# A minibinder against GDP-mannose pyrophosphatase

The binder covers a surface of a betaproteobacterial GDP-mannose pyrophosphatase made up of one face of a helix, the neighbouring strands and their flanking loops. It is an 87-residue minibinder that lies against this surface mainly through its third and fourth helices.

Target sequence: MADPSGAPDPDRTERSEDAGRTDDPDSGDDHLRERLIEPHTVLSGGFLTVRRDVVALPDGQRATREFVEHPGAVAVVPILDDQRLVLVRQHRYPVDRVLLEFPAGKLDHGESTLACAMRELAEETGYTAAEWAFGGEIVNAAAYSTESLWIWFARGLTAGPVKLDAGEFVETVVCTEAELHELDRAGQLPDVKTIIGLHWLTAWRSGTREMSFTGAEATPPL

Starting binder sequence: MEEIRKILEKVFEAVEKGDKEEAIKLAKEATEKVFEEEPEYEFLKEFYLEMLDNPVEDWKEMLNNAARGLLFILGLPEYYEKNFKKR

Predicted starting complex, target first:
């Protein structure tokens, strides 16, 4: 069966309650695993599902796990030819703050993380990029969310028209790496994917982190 | 695929010759074909076509970047460096 992208399919419920969860029999971590007993959906929203599952703990006792199912997201670290970085400012309703962030957005159904990265960069900032490198995955709120966030780096940027989704209000800002580090040191850059993307960029530029823009390893394992 | 690569080669050649109109024409043709070949990325087609319809002052850099981006989408990110050797 052809699988177009590897991204989660919201129209496809897992065939059993534990089929969509990772089971790594060679990991050595079975003594830590919690196993689904009884799933419960509390809320089915537009893109989020809230669940309250009953699970078996490693010692056999039962516990409740409340969490949000999230489709996943990407963030893009867009690098201009002069080495400045393209970011956005956006109001984040749950925390009631305007945050300075690297461009980011949710995966669409069936979308690869690279395709999502290209789309979100173009939609939010109007930039397309000639080269892309996969930076890595972060799990940013594992205590209560299934969200994975994949960070991509982009360079060879060309400006074009901005095409924001309906209901999105985003302001593009250009910053230097040094300015972002100063904000981070001052406690004024609280967005986790932006902090991580900034530090991965700095590590790559200093030679302590490897990334490749050549494309051969650009595709994440997904 | 071979046809698309040949069109992109002609884009780079037209940029080198300073033939803006020919470079844009060829880049638009390549854009259409690349996104037919890579439907997962088709959402980018309109961005590329609008950029090509509204070339900036440094159009040579713009067209080189566009063609390189199209090569990246085709899975050929090193093709430009290997085949269009810069001095």

All structures and binding effects here are computed, and none is measured. Each design is made from the reference, the best design so far, and compared with it. Substitutions are always in the binder.

Design 1. F to H at position 72 is predicted to be harmless. In helix 4, the phenyl ring lies against target M118, E131 and W132, whereas histidine touches only W132. A smaller, more polar ring appears adequate here, but it offers no gain and the reference stays.

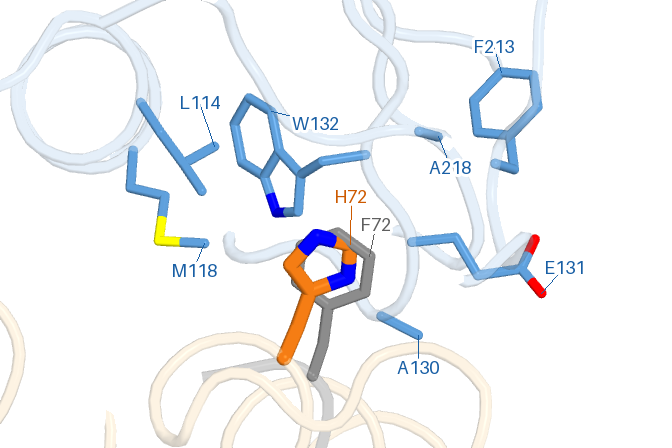
F to H at position 72 near target M118, E131 and W132, with the old side chain gray, the new one orange and target residues blue. The close-ups each come from a single predicted structure, whose polar contacts are dashed; only those that persist from model to model count as bonds in the text.

Design 2. E to F at position 40, E to K at position 46 and F to Y at position 72 are together predicted to be very harmful. In the reference, binder E40 hydrogen-bonds to target S112, and binder E46 forms a salt bridge with target K163. Phenylalanine cannot make those hydrogen bonds, and lysine would face a like charge. The new complex cannot be modelled reliably, so these explanations remain conjecture.

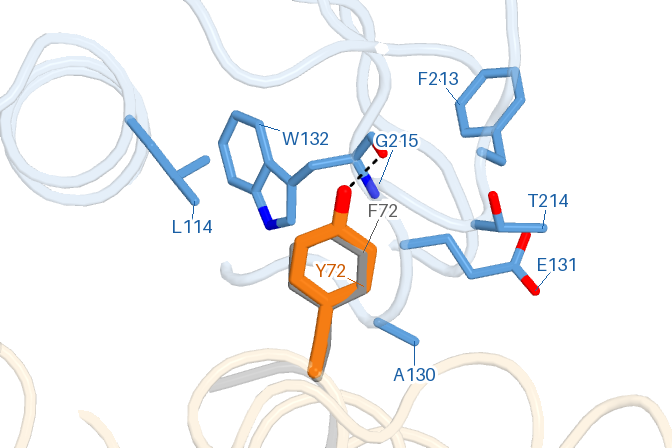
F to Y at position 72, with target L114, E131 and W132.

Design 3. A large harmful effect is predicted for E to M at position 46, R to F at position 68 and E to D at position 78. The first two remove the charges that pair with target K163 and E131, and the third shortens a side chain resting on target T214. Lost salt bridges are a plausible cause, but the binder's placement is uncertain and no substitution is isolated.

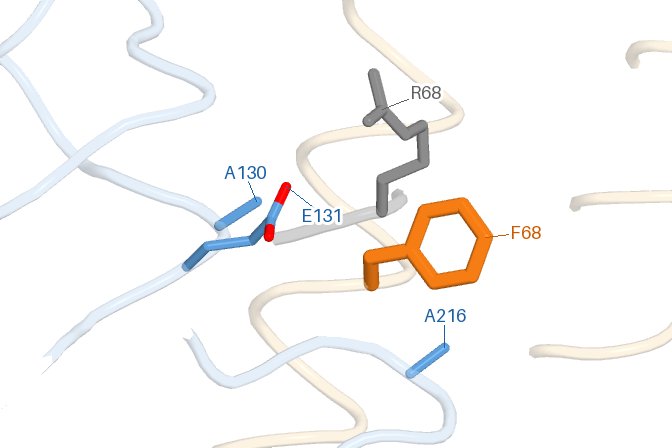
R to F at position 68, with target A130 and E131.

Design 4. I to F at position 73 is predicted to be very harmful. Both side chains touch target M118, but the binder shifts, and its F72 leaves target E131 and reaches L114 and T214. The ring may be too bulky for this spot in helix 4, although the contacts alone do not explain so large a loss.

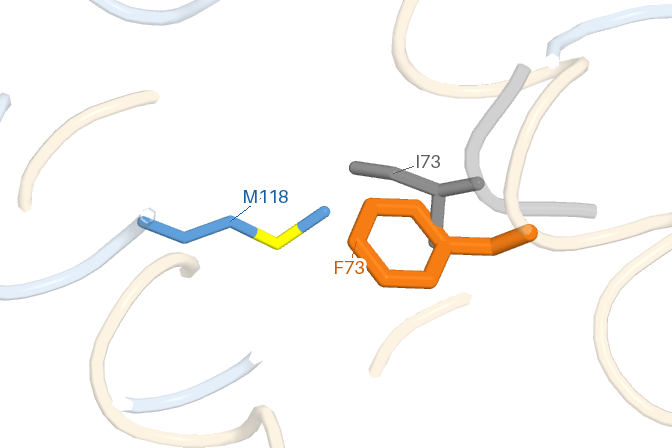
I to F at position 73, beside target M118.

Design 5. Combining L to F at position 44, F to Q at position 72 and E to D at position 78 is predicted to be very harmful. Binder L44 and F72 both rest on target M118 in the reference, so this nonpolar contact receives more bulk on one side and an amide on the other. With no dependable model of the complex, the cause stays unresolved.

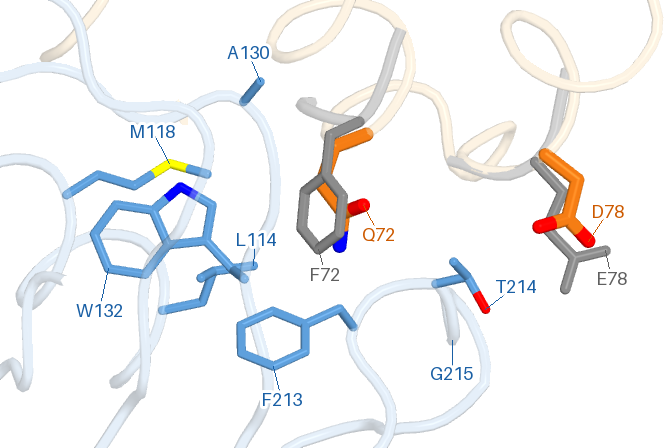
F to Q at position 72 and E to D at position 78, with target M118, W132 and T214.

Design 6. M to Q at position 51 is predicted to be helpful. Methionine in helix 3 simply leans on target T158. Glutamine keeps that contact and adds hydrogen bonds to target T128 and the T158 backbone. An amide of similar length probably suits these polar groups better than a thioether does. This design becomes the reference.

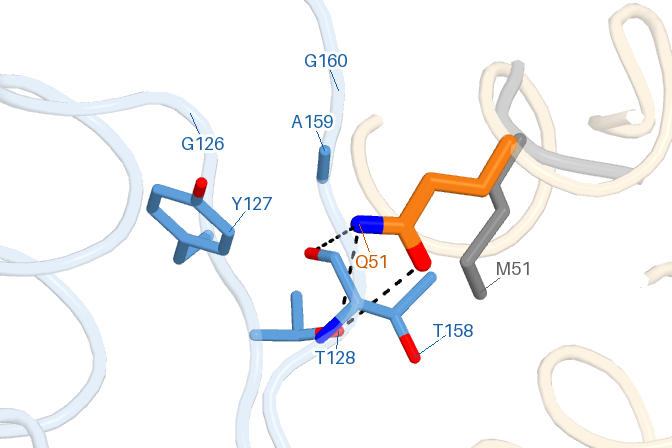
M to Q at position 51, with target T128 and T158.

Design 7. E to P at position 61, M to S at position 62 and F to M at position 84 are jointly predicted to be helpful. Proline removes a negative charge near target D81, and the backbone of binder S62 hydrogen-bonds to target T158, which methionine only grazed. Position 84 has no lasting target contact either way.

The binder shifts, gaining hydrogen bonds from its N65 to target D81 and from its Q51 to the target G126 backbone, while its E40 releases target S112 and A115. Relief of charge repulsion may contribute, though the credit cannot be divided. All three substitutions enter the reference.

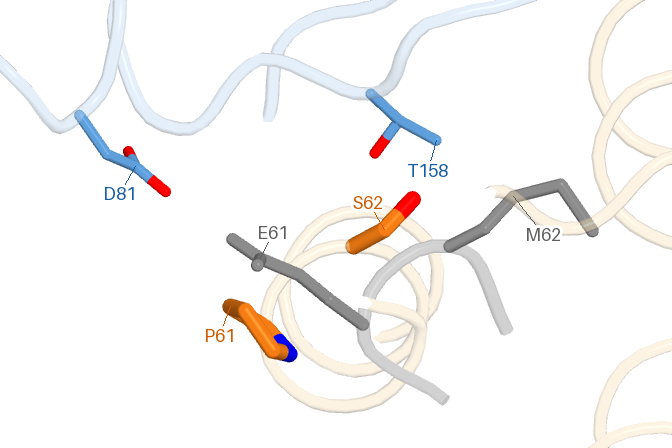
E to P at position 61 and M to S at position 62, with target D81 and T158.

Design 8. N to Q at position 65, F to I at position 72 and M to S at position 84 are predicted to be very harmful as a set. Glutamine retains the bond to target D81 but loses asparagine's bond to the target L157 backbone. Isoleucine leaves target L114, M118 and W132 for T214 and G215, while position 84 stays clear of the target. The binder moves and its S62 loses the bond to target T158, suggesting a poorer fit along helix 4.

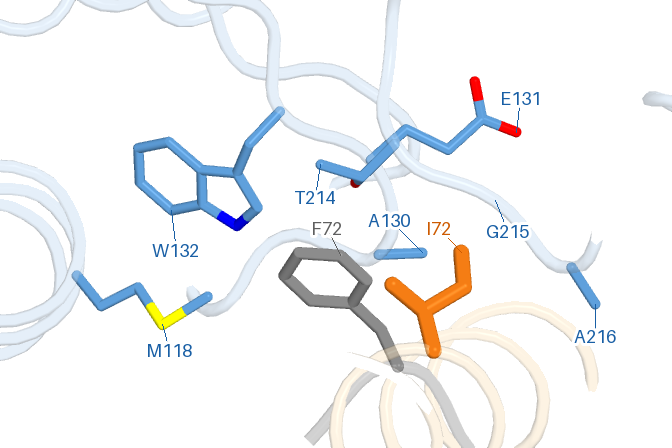
F to I at position 72, with target M118, W132, T214 and G215.

Design 9. The combination of F to L at position 47, N to L at position 54 and K to L at position 85 is predicted to be harmless. As the binder shifts, L47 keeps target A122 and exchanges E123 and K163 for G126, T128, G160 and P161. Binder position 54 remains peripheral, and L85 meets target D3 and P4. New packing may offset what is lost, and the reference is unchanged.

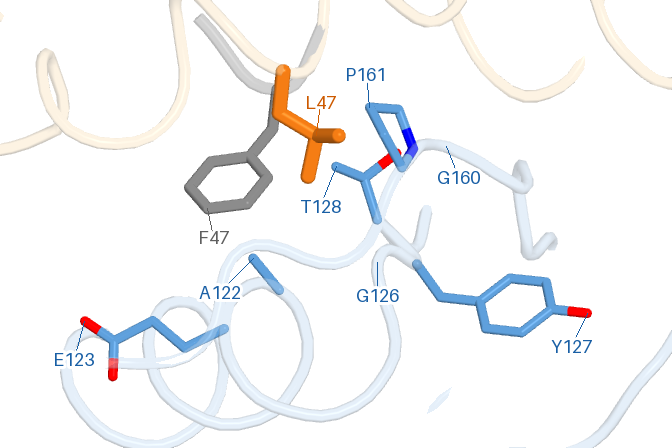
F to L at position 47, with target A122, G126, T128 and P161.

Design 10. V to I at position 56 is predicted to be neutral. This loop valine only brushes target A159, and isoleucine makes no persistent contact. The position seems to contribute little, and valine is retained.

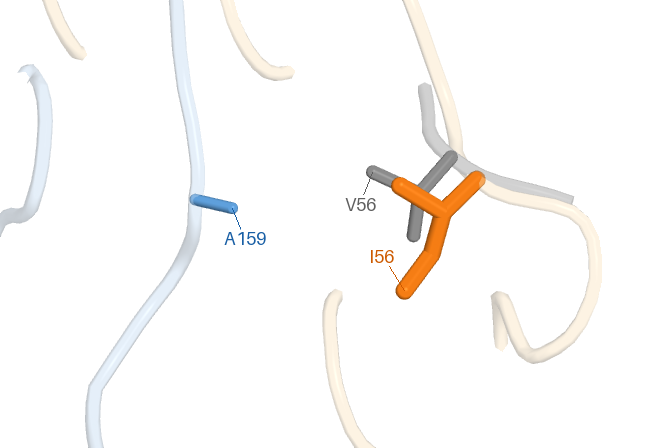
V to I at position 56, near target A159.

Design 11. R to T at position 68 is predicted to be harmful. Arginine lies along target A130, E131 and T219 and forms a salt bridge with E131. Short, uncharged threonine reaches only A130. Length and positive charge probably both matter, consistent with design 3, which also lacks this arginine.

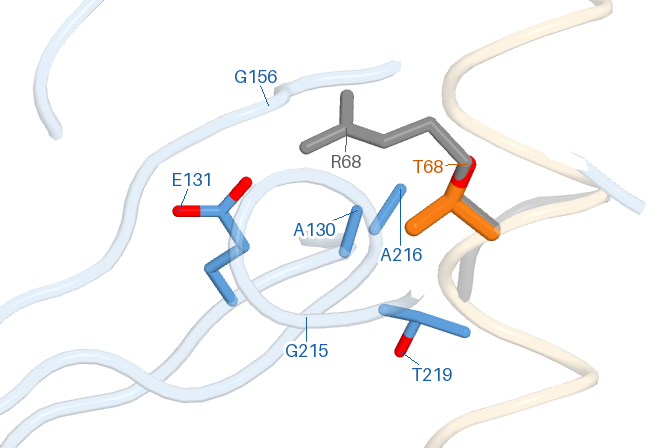
R to T at position 68, with target A130, E131 and T219.

Design 12. For F to M at position 72, the predicted effect is harmless. Methionine keeps target M118 and W132 and trades L114 for A130. An aromatic ring therefore seems dispensable. Histidine and methionine, both tolerated here, share contact with W132. The reference keeps phenylalanine.

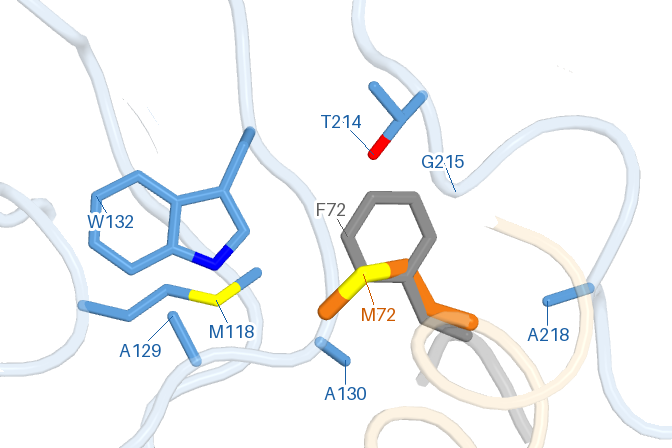
F to M at position 72, with target M118, A130 and W132.

Design 13. N to H at position 83 is predicted to be neutral. Neither side chain in this binder loop stays in touch with the target, which probably explains the indifference. The substitution is not kept.

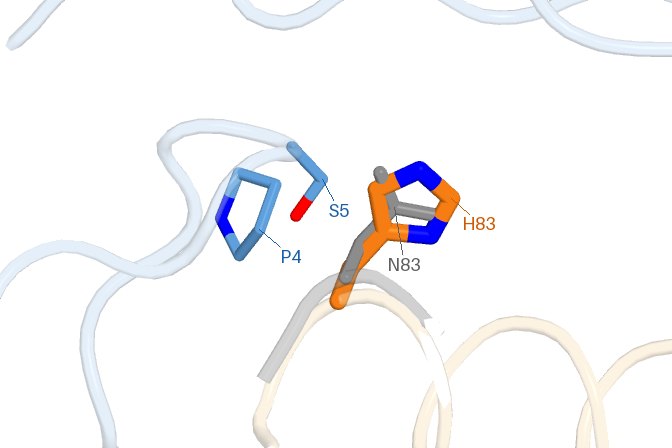
N to H at position 83, with target P4 and S5.

Design 14. F to G at position 47 is predicted to be very harmful. The ring covers target A122, E123 and K163, and glycine contacts none of them. The binder shifts, and its Q51 loses the bond to the target G126 backbone. Since leucine is tolerated in design 9, the likely requirement is nonpolar bulk. Glycine may also destabilize helix 3.

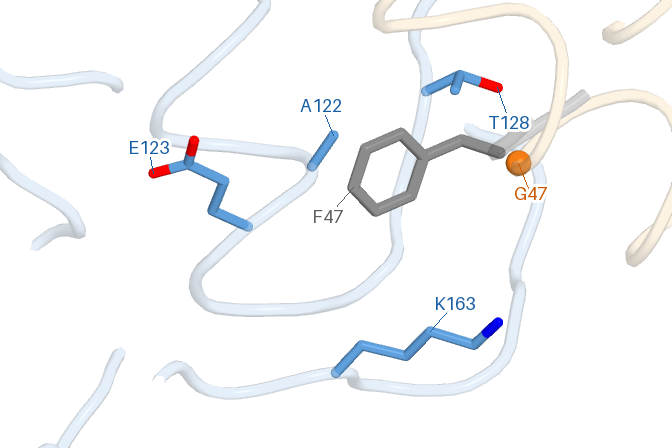
F to G at position 47, with target A122, E123 and K163.

Design 15. A harmful effect is predicted for F to Q at position 43. Phenylalanine sits on A115 and R119 of the target helix, whereas glutamine only skims target D108, R119 and E123. A broad nonpolar face probably covers this helix better than a flexible amide, even with charged residues nearby.

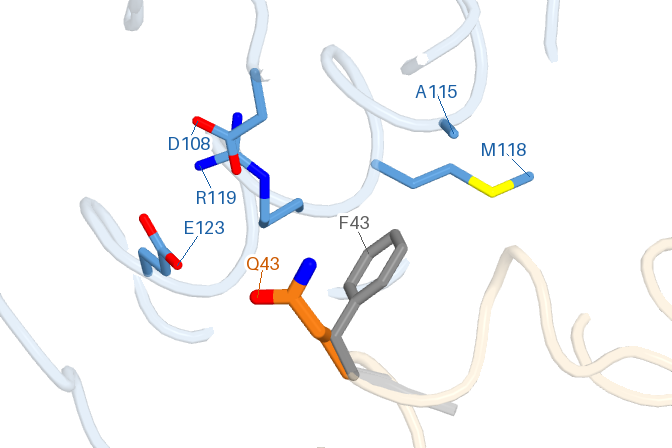
F to Q at position 43, with target A115, R119 and E123.

Design 16. E to V at position 50 is predicted to be harmless. Valine still touches target P161 but gives up glutamate's packing and salt bridge with target K163. That pairing appears expendable, perhaps because binder E46 also pairs with the lysine. The reference stands.

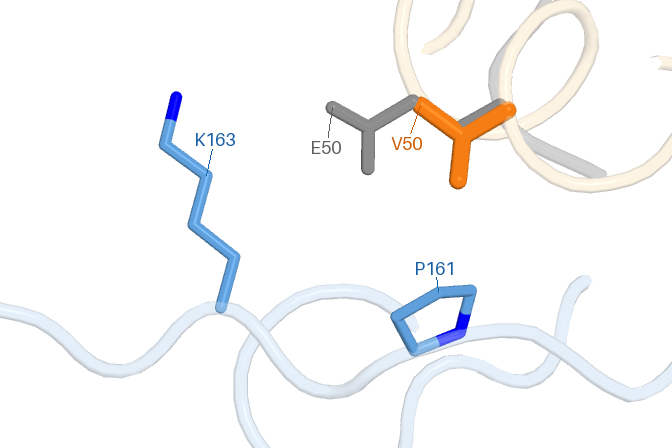
E to V at position 50, with target P161 and K163.

Design 17. Together, A to M at position 66, G to Q at position 69 and F to L at position 72 are predicted to be very harmful. Glycine hardly meets the target, while glutamine hydrogen-bonds to target T128, G156 and T158. Yet binder positions 62 and 66 lose their backbone bonds to T158, binder Q51 loses its bond to target G126, and leucine loses target L114 and W132. Added bulk may push helix 4 out of place, at a cost the new bonds do not repay.

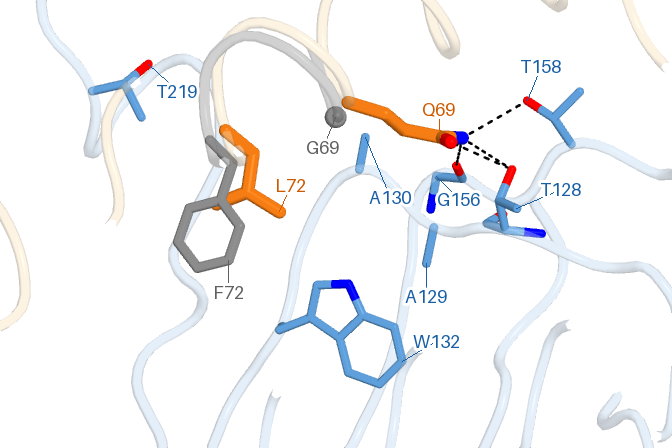
G to Q at position 69 and F to L at position 72, with target T128, W132 and T158.

Design 18. Y to L at position 41 is predicted to be harmless. Both residues at this loop position rest on target A115 and M118, although the binder shifts and its F43 loses A115. Nonpolar contact seems sufficient without the ring or hydroxyl. The reference is retained.

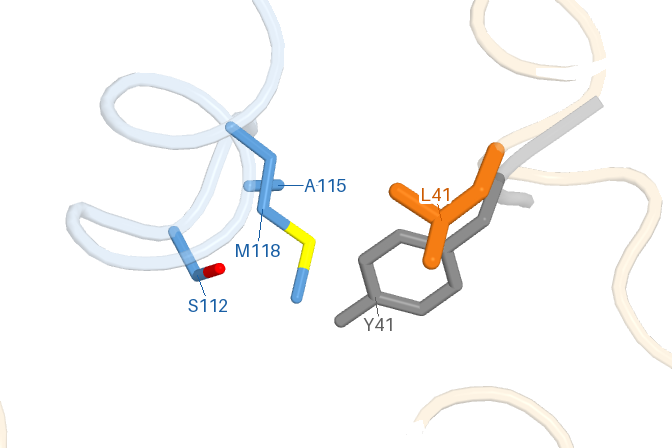
Y to L at position 41, with target A115 and M118.

The best design overall is design 7, which carries Q51, P61, S62 and M84. Its interface is modelled with confidence, and its predicted binding is far better than that of the starting binder.

Final binder sequence: MEEIRKILEKVFEAVEKGDKEEAIKLAKEATEKVFEEEPEYEFLKEFYLEQLDNPVEDWKPSLNNAARGLLFILGLPEYYEKNMKKR

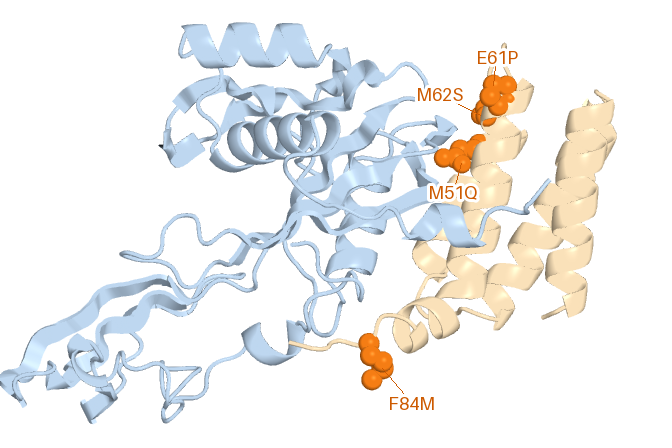
The final complex, with the target pale blue, the binder pale orange and side chains that differ from the start as orange spheres.

The predictions favor nonpolar cover over the target helix from A115 to A122: phenylalanine at binder position 43, a bulky hydrophobic residue at 47, and tyrosine or leucine at 41. Binder position 72, against target W132, accepts phenylalanine, methionine or histidine. The other residues tried there appear only in harmful combinations and cannot be judged alone.

Along the target strands, the predictions favor polar partners: glutamine at binder position 51 for target T128 and the nearby backbone, and arginine at 68 for target E131. The favored arrangement also has no acidic residue at binder position 61, near target D81, and places helix 4 close enough for its backbone to hydrogen-bond to target T158. Binder positions 50, 56 and 83 tolerate the substitutions tried.

The changes to avoid, by these predictions, are glycine at 47, glutamine at 43, threonine at 68 and phenylalanine at 73. Enlarging positions 66 and 69 or removing the charge at 46 also warrants caution, though that evidence comes only from combined substitutions.